# Mutational analysis of a nanobody designed against a 4'-phosphopantetheinyl transferase

The target was a 4'-phosphopantetheinyl transferase family protein from an unclassified Streptomyces, or possibly one domain of it: MLISSGLEFSLSYSGDLVLIGAASGPIGVDVEPAPQLEVAEQLAKSLHPAECEEVETALPEDRPAVFARLWARKEAYLKGLGTGLGRDAAADDVRGDLPGWCLTDLPVDSGYAAALAVGSTAPSTLLLHRALPG

The starting binder was a 118-residue nanobody: QVQLQESGGGLVQAGGSLRLSCAGSGRTDRIKFWAWFRQAPGKEREFVSSIPTFFRATVYRDSVKGRFTIARDNAANAVYLQMNSLKPEDTAVYYCAAKRSFREIAYWGQGTQVTVSS

The predicted pose of the binder on its target:
Amino acid sequence: MLISSGLEFSLSYSGDLVLIGAASGPIGVDVEPAPQLEVAEQLAKSLHPAECEEVETALPEDRPAVFARLWARKEAYLKGLGTGLGRDAAADDVRGDLPGWCLTDLPVDSGYAAALAVGSTAPSTLLLHRALPG
Amino acid sequence: QVQLQESGGGLVQAGGSLRLSCAGSGRTDRIKFWAWFRQAPGKEREFVSSIPTFFRATVYRDSVKGRFTIARDNAANAVYLQMNSLKPEDTAVYYCAAKRSFREIAYWGQGTQVTVSS
Repeated sequence: MLISSGLEFSLSYSGDLVLIGAASGPIGVDVEPAPQLEVAEQLAKSLHPAECEEVETALPEDRPAVFARLWARKEAYLKGLGTGLGRDAAADDVRGDLPGWCLTDLPVDSGYAAALAVGSTAPSTLLLHRALPG
Repeated sequence: QVQLQESGGGLVQAGGSLRLSCAGSGRTDRIKFWAWFRQAPGKEREFVSSIPTFFRATVYRDSVKGRFTIARDNAANAVYLQMNSLKPEDTAVYYCAAKRSFREIAYWGQGTQVTVSS
């Protein structure tokens, strides 16, 4: 049964994890596994300069996790914003909140990162759901 | 699963341009990354470019930066590679690839031949 048209939804999958967010305004969620070190270092260069610096200044063994956190936050934000591929990944610094948006890290299993982005100009009821292995 | 079909390859003179297309079908809703790879005769398959499904964080092999542009059309469920200023060394079979996460195995297309004559 469909939920009332007053709710917006965002979904993200990774392995056995499913994140579902619902709000009365714009929302994005994302869950990502941490990549291998080389991938994290390569992809960090396409992010905001300050985000890239955070990855590069971390110890090498920590860079995958630092990167995954930033990536999940950026994906969540851009999904909520709804611009699709029209916005460059380097344009926004998601290490903190952004104008009109509240970004939150979500707790997930080790080796993953997850994030929520909610348009903060219209407070809303937040419903998060995870599917867990039985 | 996910099926990928490349098109747009062909023969072109050095300095010319081609645009490759990759159409995705099947359960593509969980794909988070799209990429192009290429394989020249007698060589191993090598990375060319990639783009995430939902935002523009493009990556390019150094030898193609400034000449190639990857783009994604989510409505058409397609990824493109615009190849300009082509060189004979770009001659290869070009493969589309798609992944559901950083750690999952990629789905691969059948490939399309690009031949750049000098």

The site combined a helical surface (including target Val39, Leu43, Phe67, Trp71, Glu75 and Lys79), strands bearing Tyr13 and the acidic Asp30 and Glu32, and loops at Ala34–Gln36 and Leu85–Ala89. Residues are numbered sequentially along each chain, without an antibody scheme.

All structures and binding changes were computed, and none was confirmed by measurement. Each step was compared with the baseline, the best design up to that point.

## Phe55→Ala/Phe102→Tyr

Against the starting design, the Phe55→Ala/Phe102→Tyr variant was predicted to bind far more weakly. Binder Phe55, in CDR2, had lain against target Trp71, Lys74, Glu75, Leu78 and Ala89, while binder Phe102, in CDR3, occupied a nonpolar patch of target Pro33, Pro35, Val39, Leu43, Phe67 and Trp71. The variant could not be placed reliably. Removing one ring or burying a hydroxyl on the other could each have been responsible.

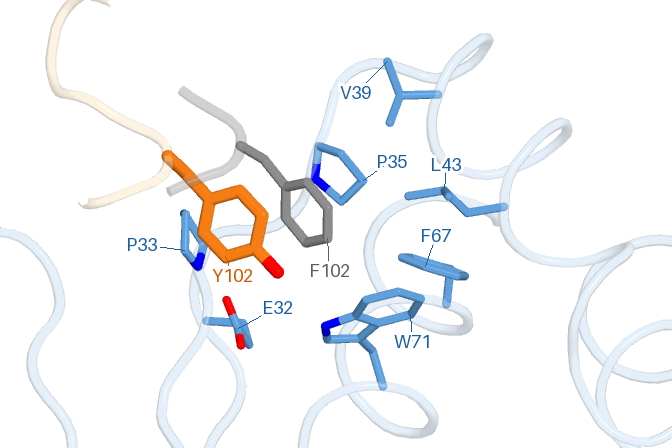
Phe102→Tyr overlaid on the earlier pose near target Val39, Leu43, Phe67 and Trp71, with the old side chain gray, the new one orange and target residues blue. Here and below, any dashes link polar atoms that lie close in one sampled model; the text follows the consensus of the predictions, so the two can differ.

## Pro52→Ser/Phe54→Arg

Once Pro52→Ser/Phe54→Arg was in the sequence, predicted affinity was much higher, and this variant became the baseline. In CDR2, Ser52 kept proline's contact with target Trp71. Whereas Phe54 had touched only target Lys79, Arg54 also reached Leu78, formed a salt bridge with Glu75 and made a backbone hydrogen bond to Gly86. These gains plausibly outweighed the like charge of Lys79, although the two mutations were not separated.

Binder Arg56 and Thr58 gained hydrogen bonds to target Arg87 and Ser46, respectively, and binder Phe33 reached target Leu43. Binder Lys32 lost its bonds to the backbone of target Tyr13 and Val31.

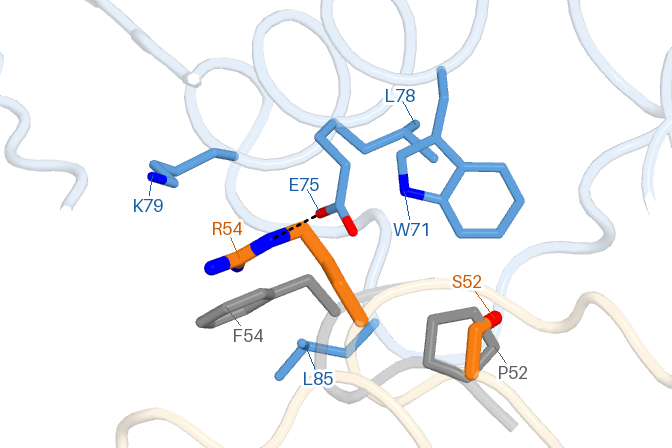
Pro52→Ser/Phe54→Arg beside target Trp71, Glu75, Leu78 and Lys79.

## Arg30→Asn/Ser101→Ala

The Arg30→Asn/Ser101→Ala change severely hurt predicted binding. Binder Arg30, in CDR1, had rested on target Tyr13, while binder Ser101 only grazed target Pro33. No dependable complex emerged. Asparagine may have been too short to reach the tyrosine ring, but the alanine could also have contributed.

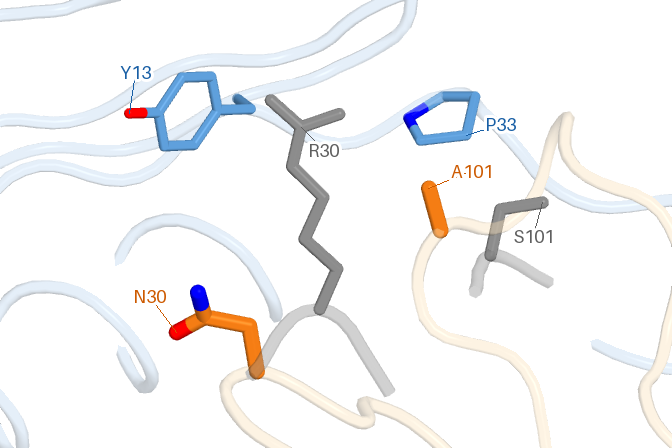
Arg30→Asn/Ser101→Ala overlaid on the earlier pose, with target Tyr13 and Pro33.

## Lys32→Trp/Ser52→Ala

Relative to the baseline, the Lys32→Trp/Ser52→Ala variant was computed to bind far more weakly. Binder Lys32 had formed salt bridges with target Asp30 and Glu32, which a bulky, neutral indole cannot replace. That loss was a likely cause, though the variant's placement was uncertain and binder residue 52, beside target Trp71, changed too.

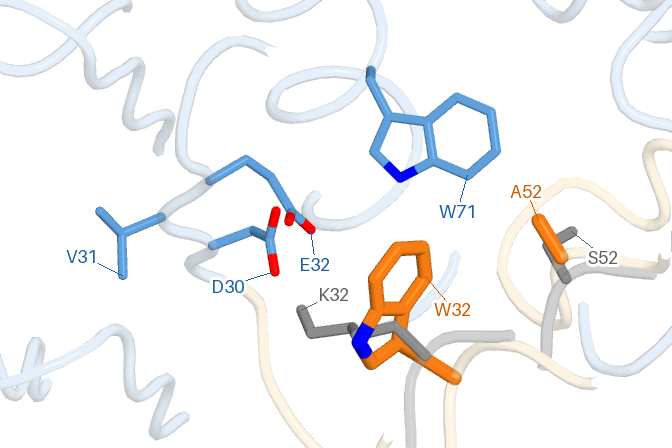
Lys32→Trp/Ser52→Ala overlaid on the earlier pose, with target Asp30, Glu32 and Trp71.

## Arg54→Pro

With Arg54→Pro in place, expected affinity was far lower. Proline has neither the charge to pair with target Glu75 nor a backbone NH, and its ring may have distorted CDR2 where it met target Gly86. No trustworthy structure was available to distinguish these effects.

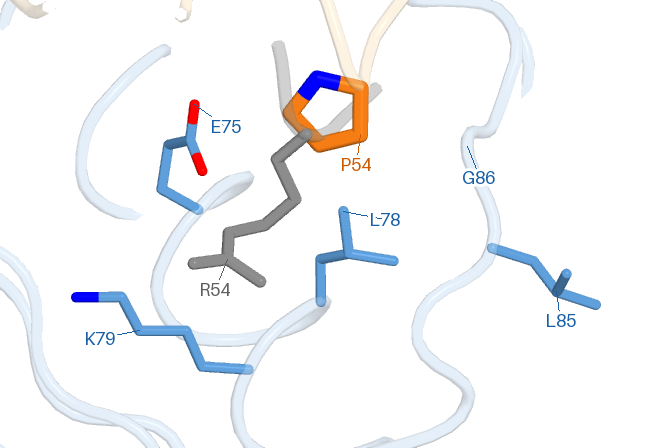
Arg54→Pro beside target Glu75, Leu78, Lys79 and Gly86.

## Phe33→Met/Arg54→Tyr

The Phe33→Met/Arg54→Tyr change was very damaging to modelled binding. It removed both the binder ring lying against target Leu43 and Trp71 and the charge paired with target Glu75. Either loss could explain why no convincing arrangement was found.

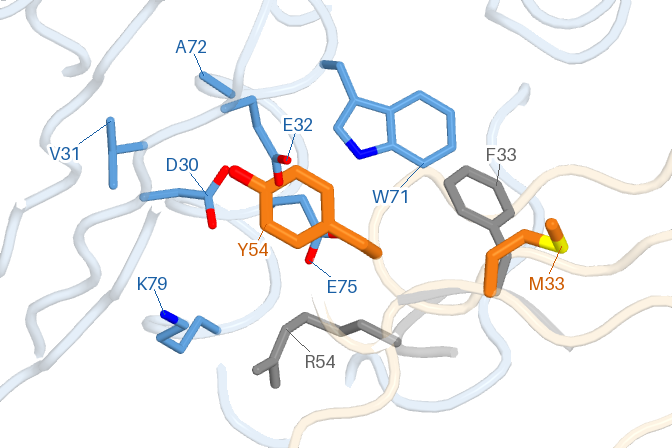
Phe33→Met/Arg54→Tyr overlaid on the earlier pose, with target Trp71, Glu75 and Lys79.

## Phe33→Trp

Compared with the baseline, the Phe33→Trp variant was predicted to bind much more weakly. Aromatic character alone was therefore insufficient at this binder position. The larger ring may not have fitted beside target Leu43 and Trp71, although the complex was too uncertain to show a clash.

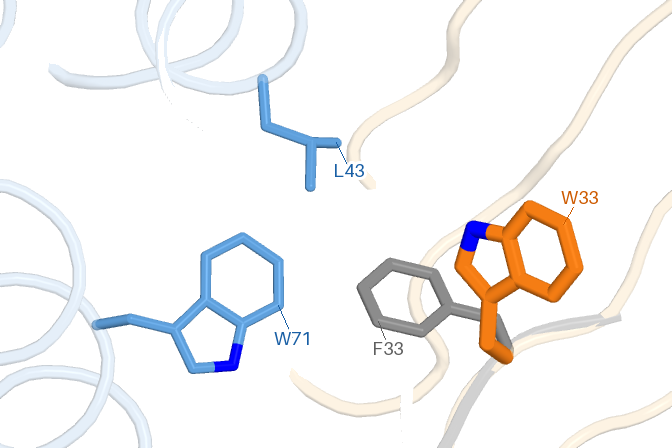
Phe33→Trp overlaid on the earlier pose, with target Leu43 and Trp71.

## Phe55→Ile/Ala57→Ser

Once Phe55→Ile/Ala57→Ser was introduced, predicted affinity was essentially unchanged, and the baseline was retained. Binder Ile55 kept all of phenylalanine's partners except target Leu78. Binder residue 57 exchanged packing against target Trp71 for a hydrogen bond to Ser46, while binder Thr58 lost its own bond to that serine. The mutations could have been individually neutral or have offset each other.

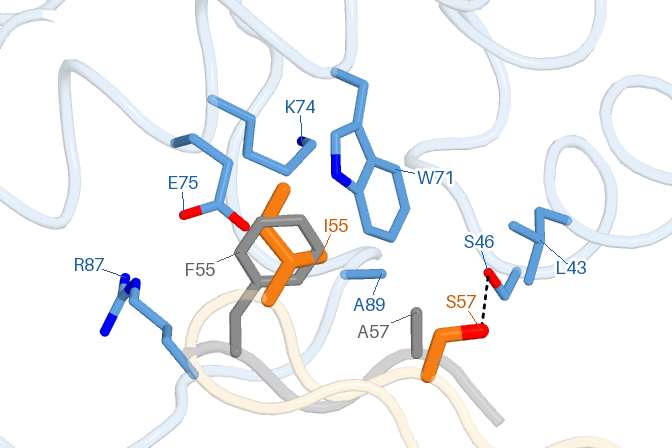
Phe55→Ile/Ala57→Ser beside target Ser46, Trp71, Lys74 and Ala89.

## Phe55→Ile

Alone, the Phe55→Ile change helped predicted binding and was carried into the baseline. Isoleucine again contacted target Trp71, Lys74, Glu75 and Ala89. The backbone bond of binder Arg54 moved from target Gly86 to Arg87, and binder Arg56 gained a hydrogen bond to the Gly86 backbone and packing against Arg87, although binder Phe33 lost target Leu43.

The smaller side chain may have let CDR2 settle against the target loop. By comparison, Ala57→Ser appeared to have cancelled this benefit in the preceding step.

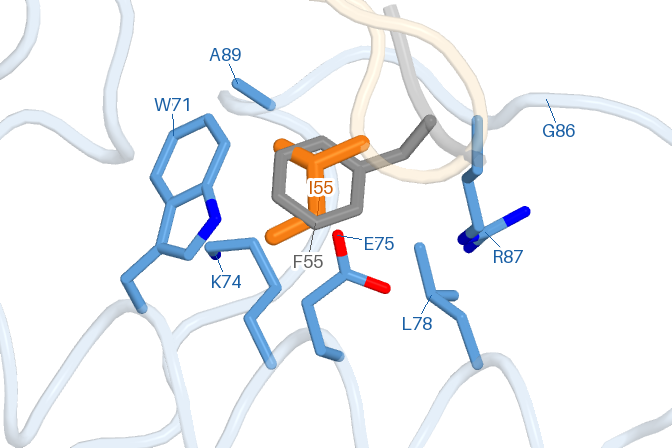
Phe55→Ile beside target Trp71, Lys74, Glu75, Leu78 and Ala89.

## Lys32→Tyr

Against the new baseline, the Lys32→Tyr variant was expected to bind far more weakly. It had no well-defined position on the target. As a single mutation, it supported the inference that target Asp30 and Glu32 favored a slender, positive partner over an aromatic one.

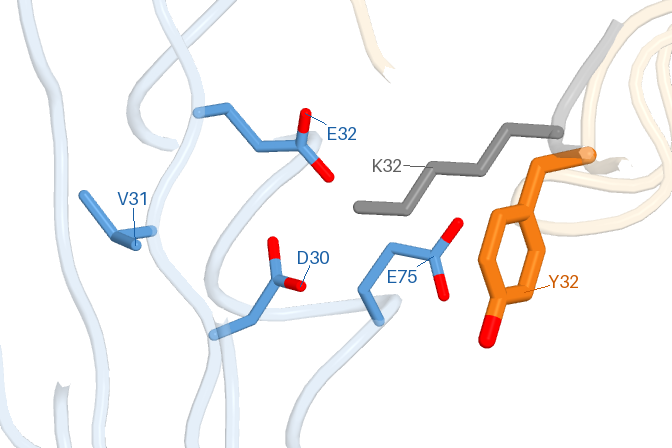
Lys32→Tyr overlaid on the earlier pose, with target Asp30, Val31 and Glu32.

## Arg54→Lys

With Arg54→Lys in the sequence, computed affinity was lower. Lysine preserved the contacts with target Leu78 and Lys79 and the backbone bond to Arg87, but lost both packing and the salt bridge with Glu75. Renewed bonds from binder Lys32 to target Tyr13 and Val31 did not compensate. Beyond charge, arginine's reach and broad guanidinium group apparently mattered.

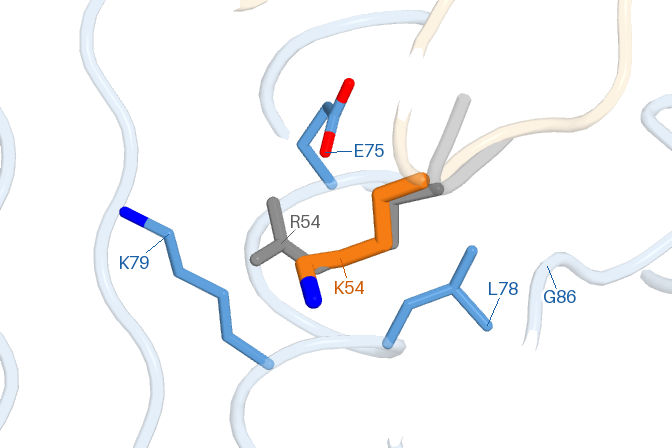
Arg54→Lys beside target Glu75, Leu78 and Lys79.

## Arg56→Tyr

The Arg56→Tyr change hurt predicted binding. Binder Tyr56 retained the hydrogen bonds to the backbone of target Gly86, Arg87 and Ala89, still lay against Arg87, and added packing with Gly86. The contacts did not explain the decline.

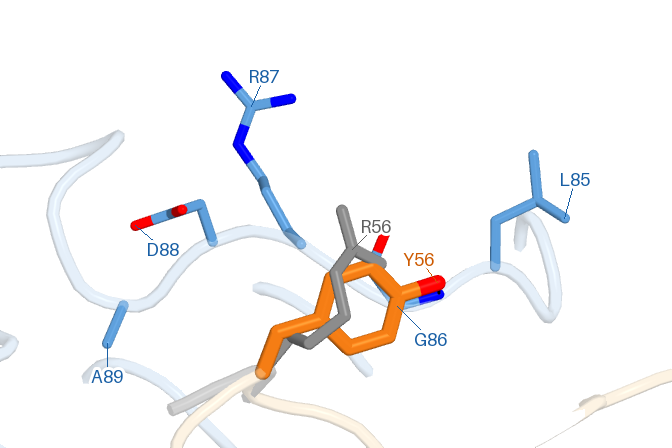
Arg56→Tyr beside the target loop from Leu85 to Ala89.

## Thr53→Ser/Arg54→Gly

Set against the baseline, the Thr53→Ser/Arg54→Gly variant bound more weakly in the prediction. Binder residue 53 made only glancing contact before and after. Gly54 kept the backbone bond to target Arg87 but gave up Glu75, Leu78 and Lys79, and packing shifted around binder Phe33, Ile55 and Phe102. Loss of the arginine side chain was the likelier cause, though it was not isolated.

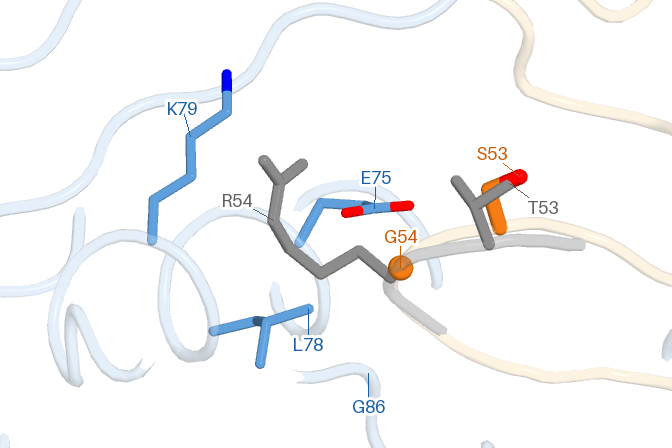
Thr53→Ser/Arg54→Gly beside target Glu75, Leu78, Lys79 and Gly86.

## Ile55→Asn/Ser101→Phe

Once Ile55→Asn/Ser101→Phe was present, modelled affinity was far lower. A polar amide replaced the binder's hydrophobic contact with target Trp71 and Ala89, and a large ring replaced the serine beside target Pro33. Burial of the amide and crowding by the ring were both plausible, but no reliable geometry was obtained.

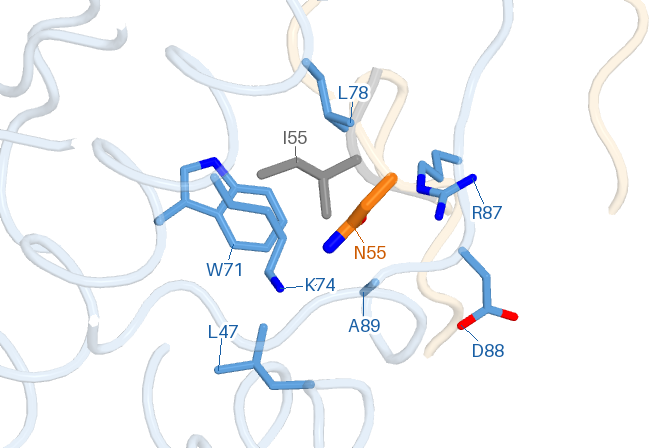
Ile55→Asn overlaid on the earlier pose, with target Trp71, Lys74, Leu78 and Ala89.

## Ile55→Lys/Phe102→Gln

The Ile55→Lys/Phe102→Gln change greatly impaired predicted binding. The nanobody docked differently: its Lys55 had no persistent partner, and its Gln102 lay against target Lys79 instead of the patch around Phe67 and Trp71. Making two hydrophobic anchors polar probably undermined the original orientation.

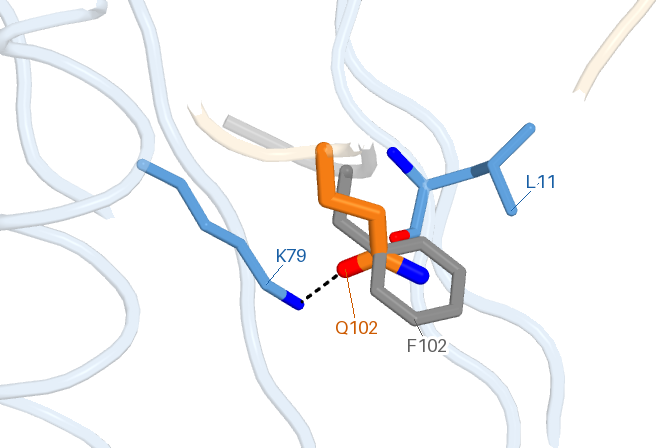
Phe102→Gln with target Leu11 and Lys79, the earlier binder overlaid on the variant's pose.

## Arg54→Phe/Ile55→Met

Versus the baseline, the Arg54→Phe/Ile55→Met variant was computed to bind much more weakly. Restoring the original phenylalanine removed the charge facing target Glu75, consistent with the other losses at binder position 54. Flexible methionine may also have fitted less well against target Trp71, but the binding mode remained unresolved.

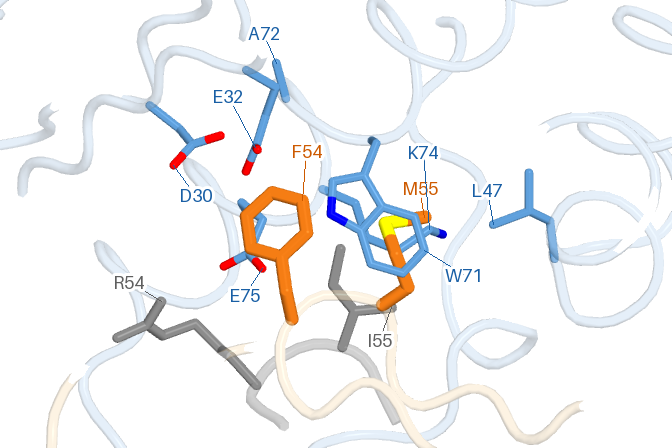
Arg54→Phe/Ile55→Met overlaid on the earlier pose, with target Trp71, Lys74 and Glu75.

## Thr58→Asn/Ser101→Lys

With Thr58→Asn/Ser101→Lys introduced, predicted affinity was much lower. Binder Thr58 had bonded to target Ser46 through its backbone, which asparagine could in principle also do. A long lysine beside target Pro33 may have been harder to accommodate, but the model was inconclusive and neither mutation was tested alone.

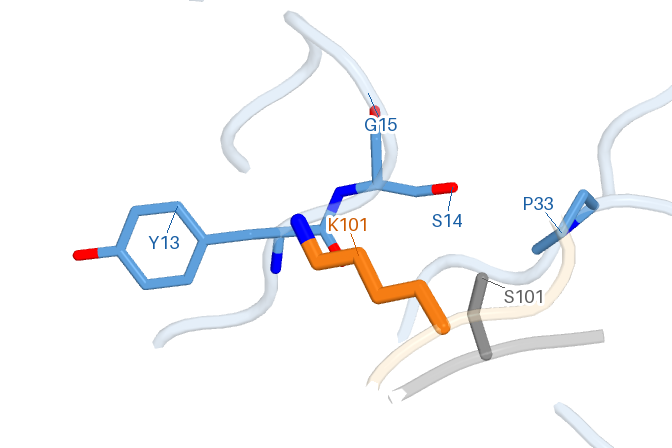
Ser101→Lys overlaid on the earlier pose, with target Tyr13, Ser14, Gly15 and Pro33.

## Pro52→Ser/Phe54→Arg/Phe55→Ile and the preferences of the site

The best design carried Pro52→Ser/Phe54→Arg/Phe55→Ile and was predicted to bind far more tightly than the starting nanobody: QVQLQESGGGLVQAGGSLRLSCAGSGRTDRIKFWAWFRQAPGKEREFVSSISTRIRATVYRDSVKGRFTIARDNAANAVYLQMNSLKPEDTAVYYCAAKRSFREIAYWGQGTQVTVSS

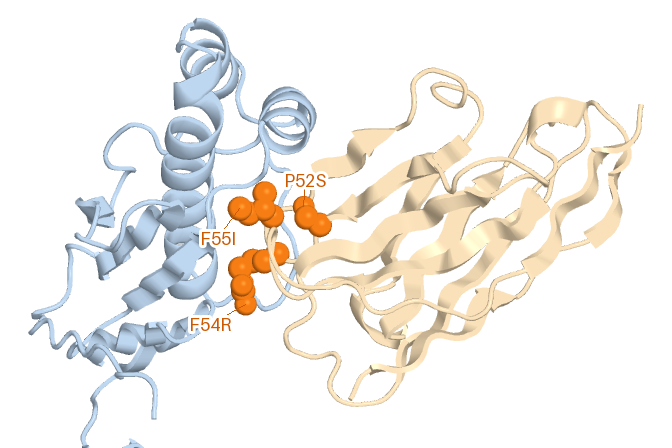
The whole final complex, with the target pale blue, the binder pale orange and the side chains from Pro52→Ser/Phe54→Arg/Phe55→Ile as orange spheres.

The predictions favored a hydrophobic center around target Trp71, flanked by positive side chains facing acidic residues. Single mutations gave the firmest evidence. In the binder, they favored arginine at 54 to reach target Glu75, lysine at 32 to pair with target Asp30 and Glu32, and isoleucine at 55 and phenylalanine at 33 against Trp71. Arginine was also preferred at 56, where CDR2 bonded to the backbone of the target loop.

Paired mutations gave more tentative support to binder Phe102 in the nonpolar patch, Arg30 against target Tyr13, small serines at 52 and 101, and alanine at 57. The changes to avoid, on these predictions, were aromatic residues at binder position 32, a larger ring at 33, replacement of Arg54 even by lysine and, less certainly, polar groups at 55 or 102 and bulk at 101.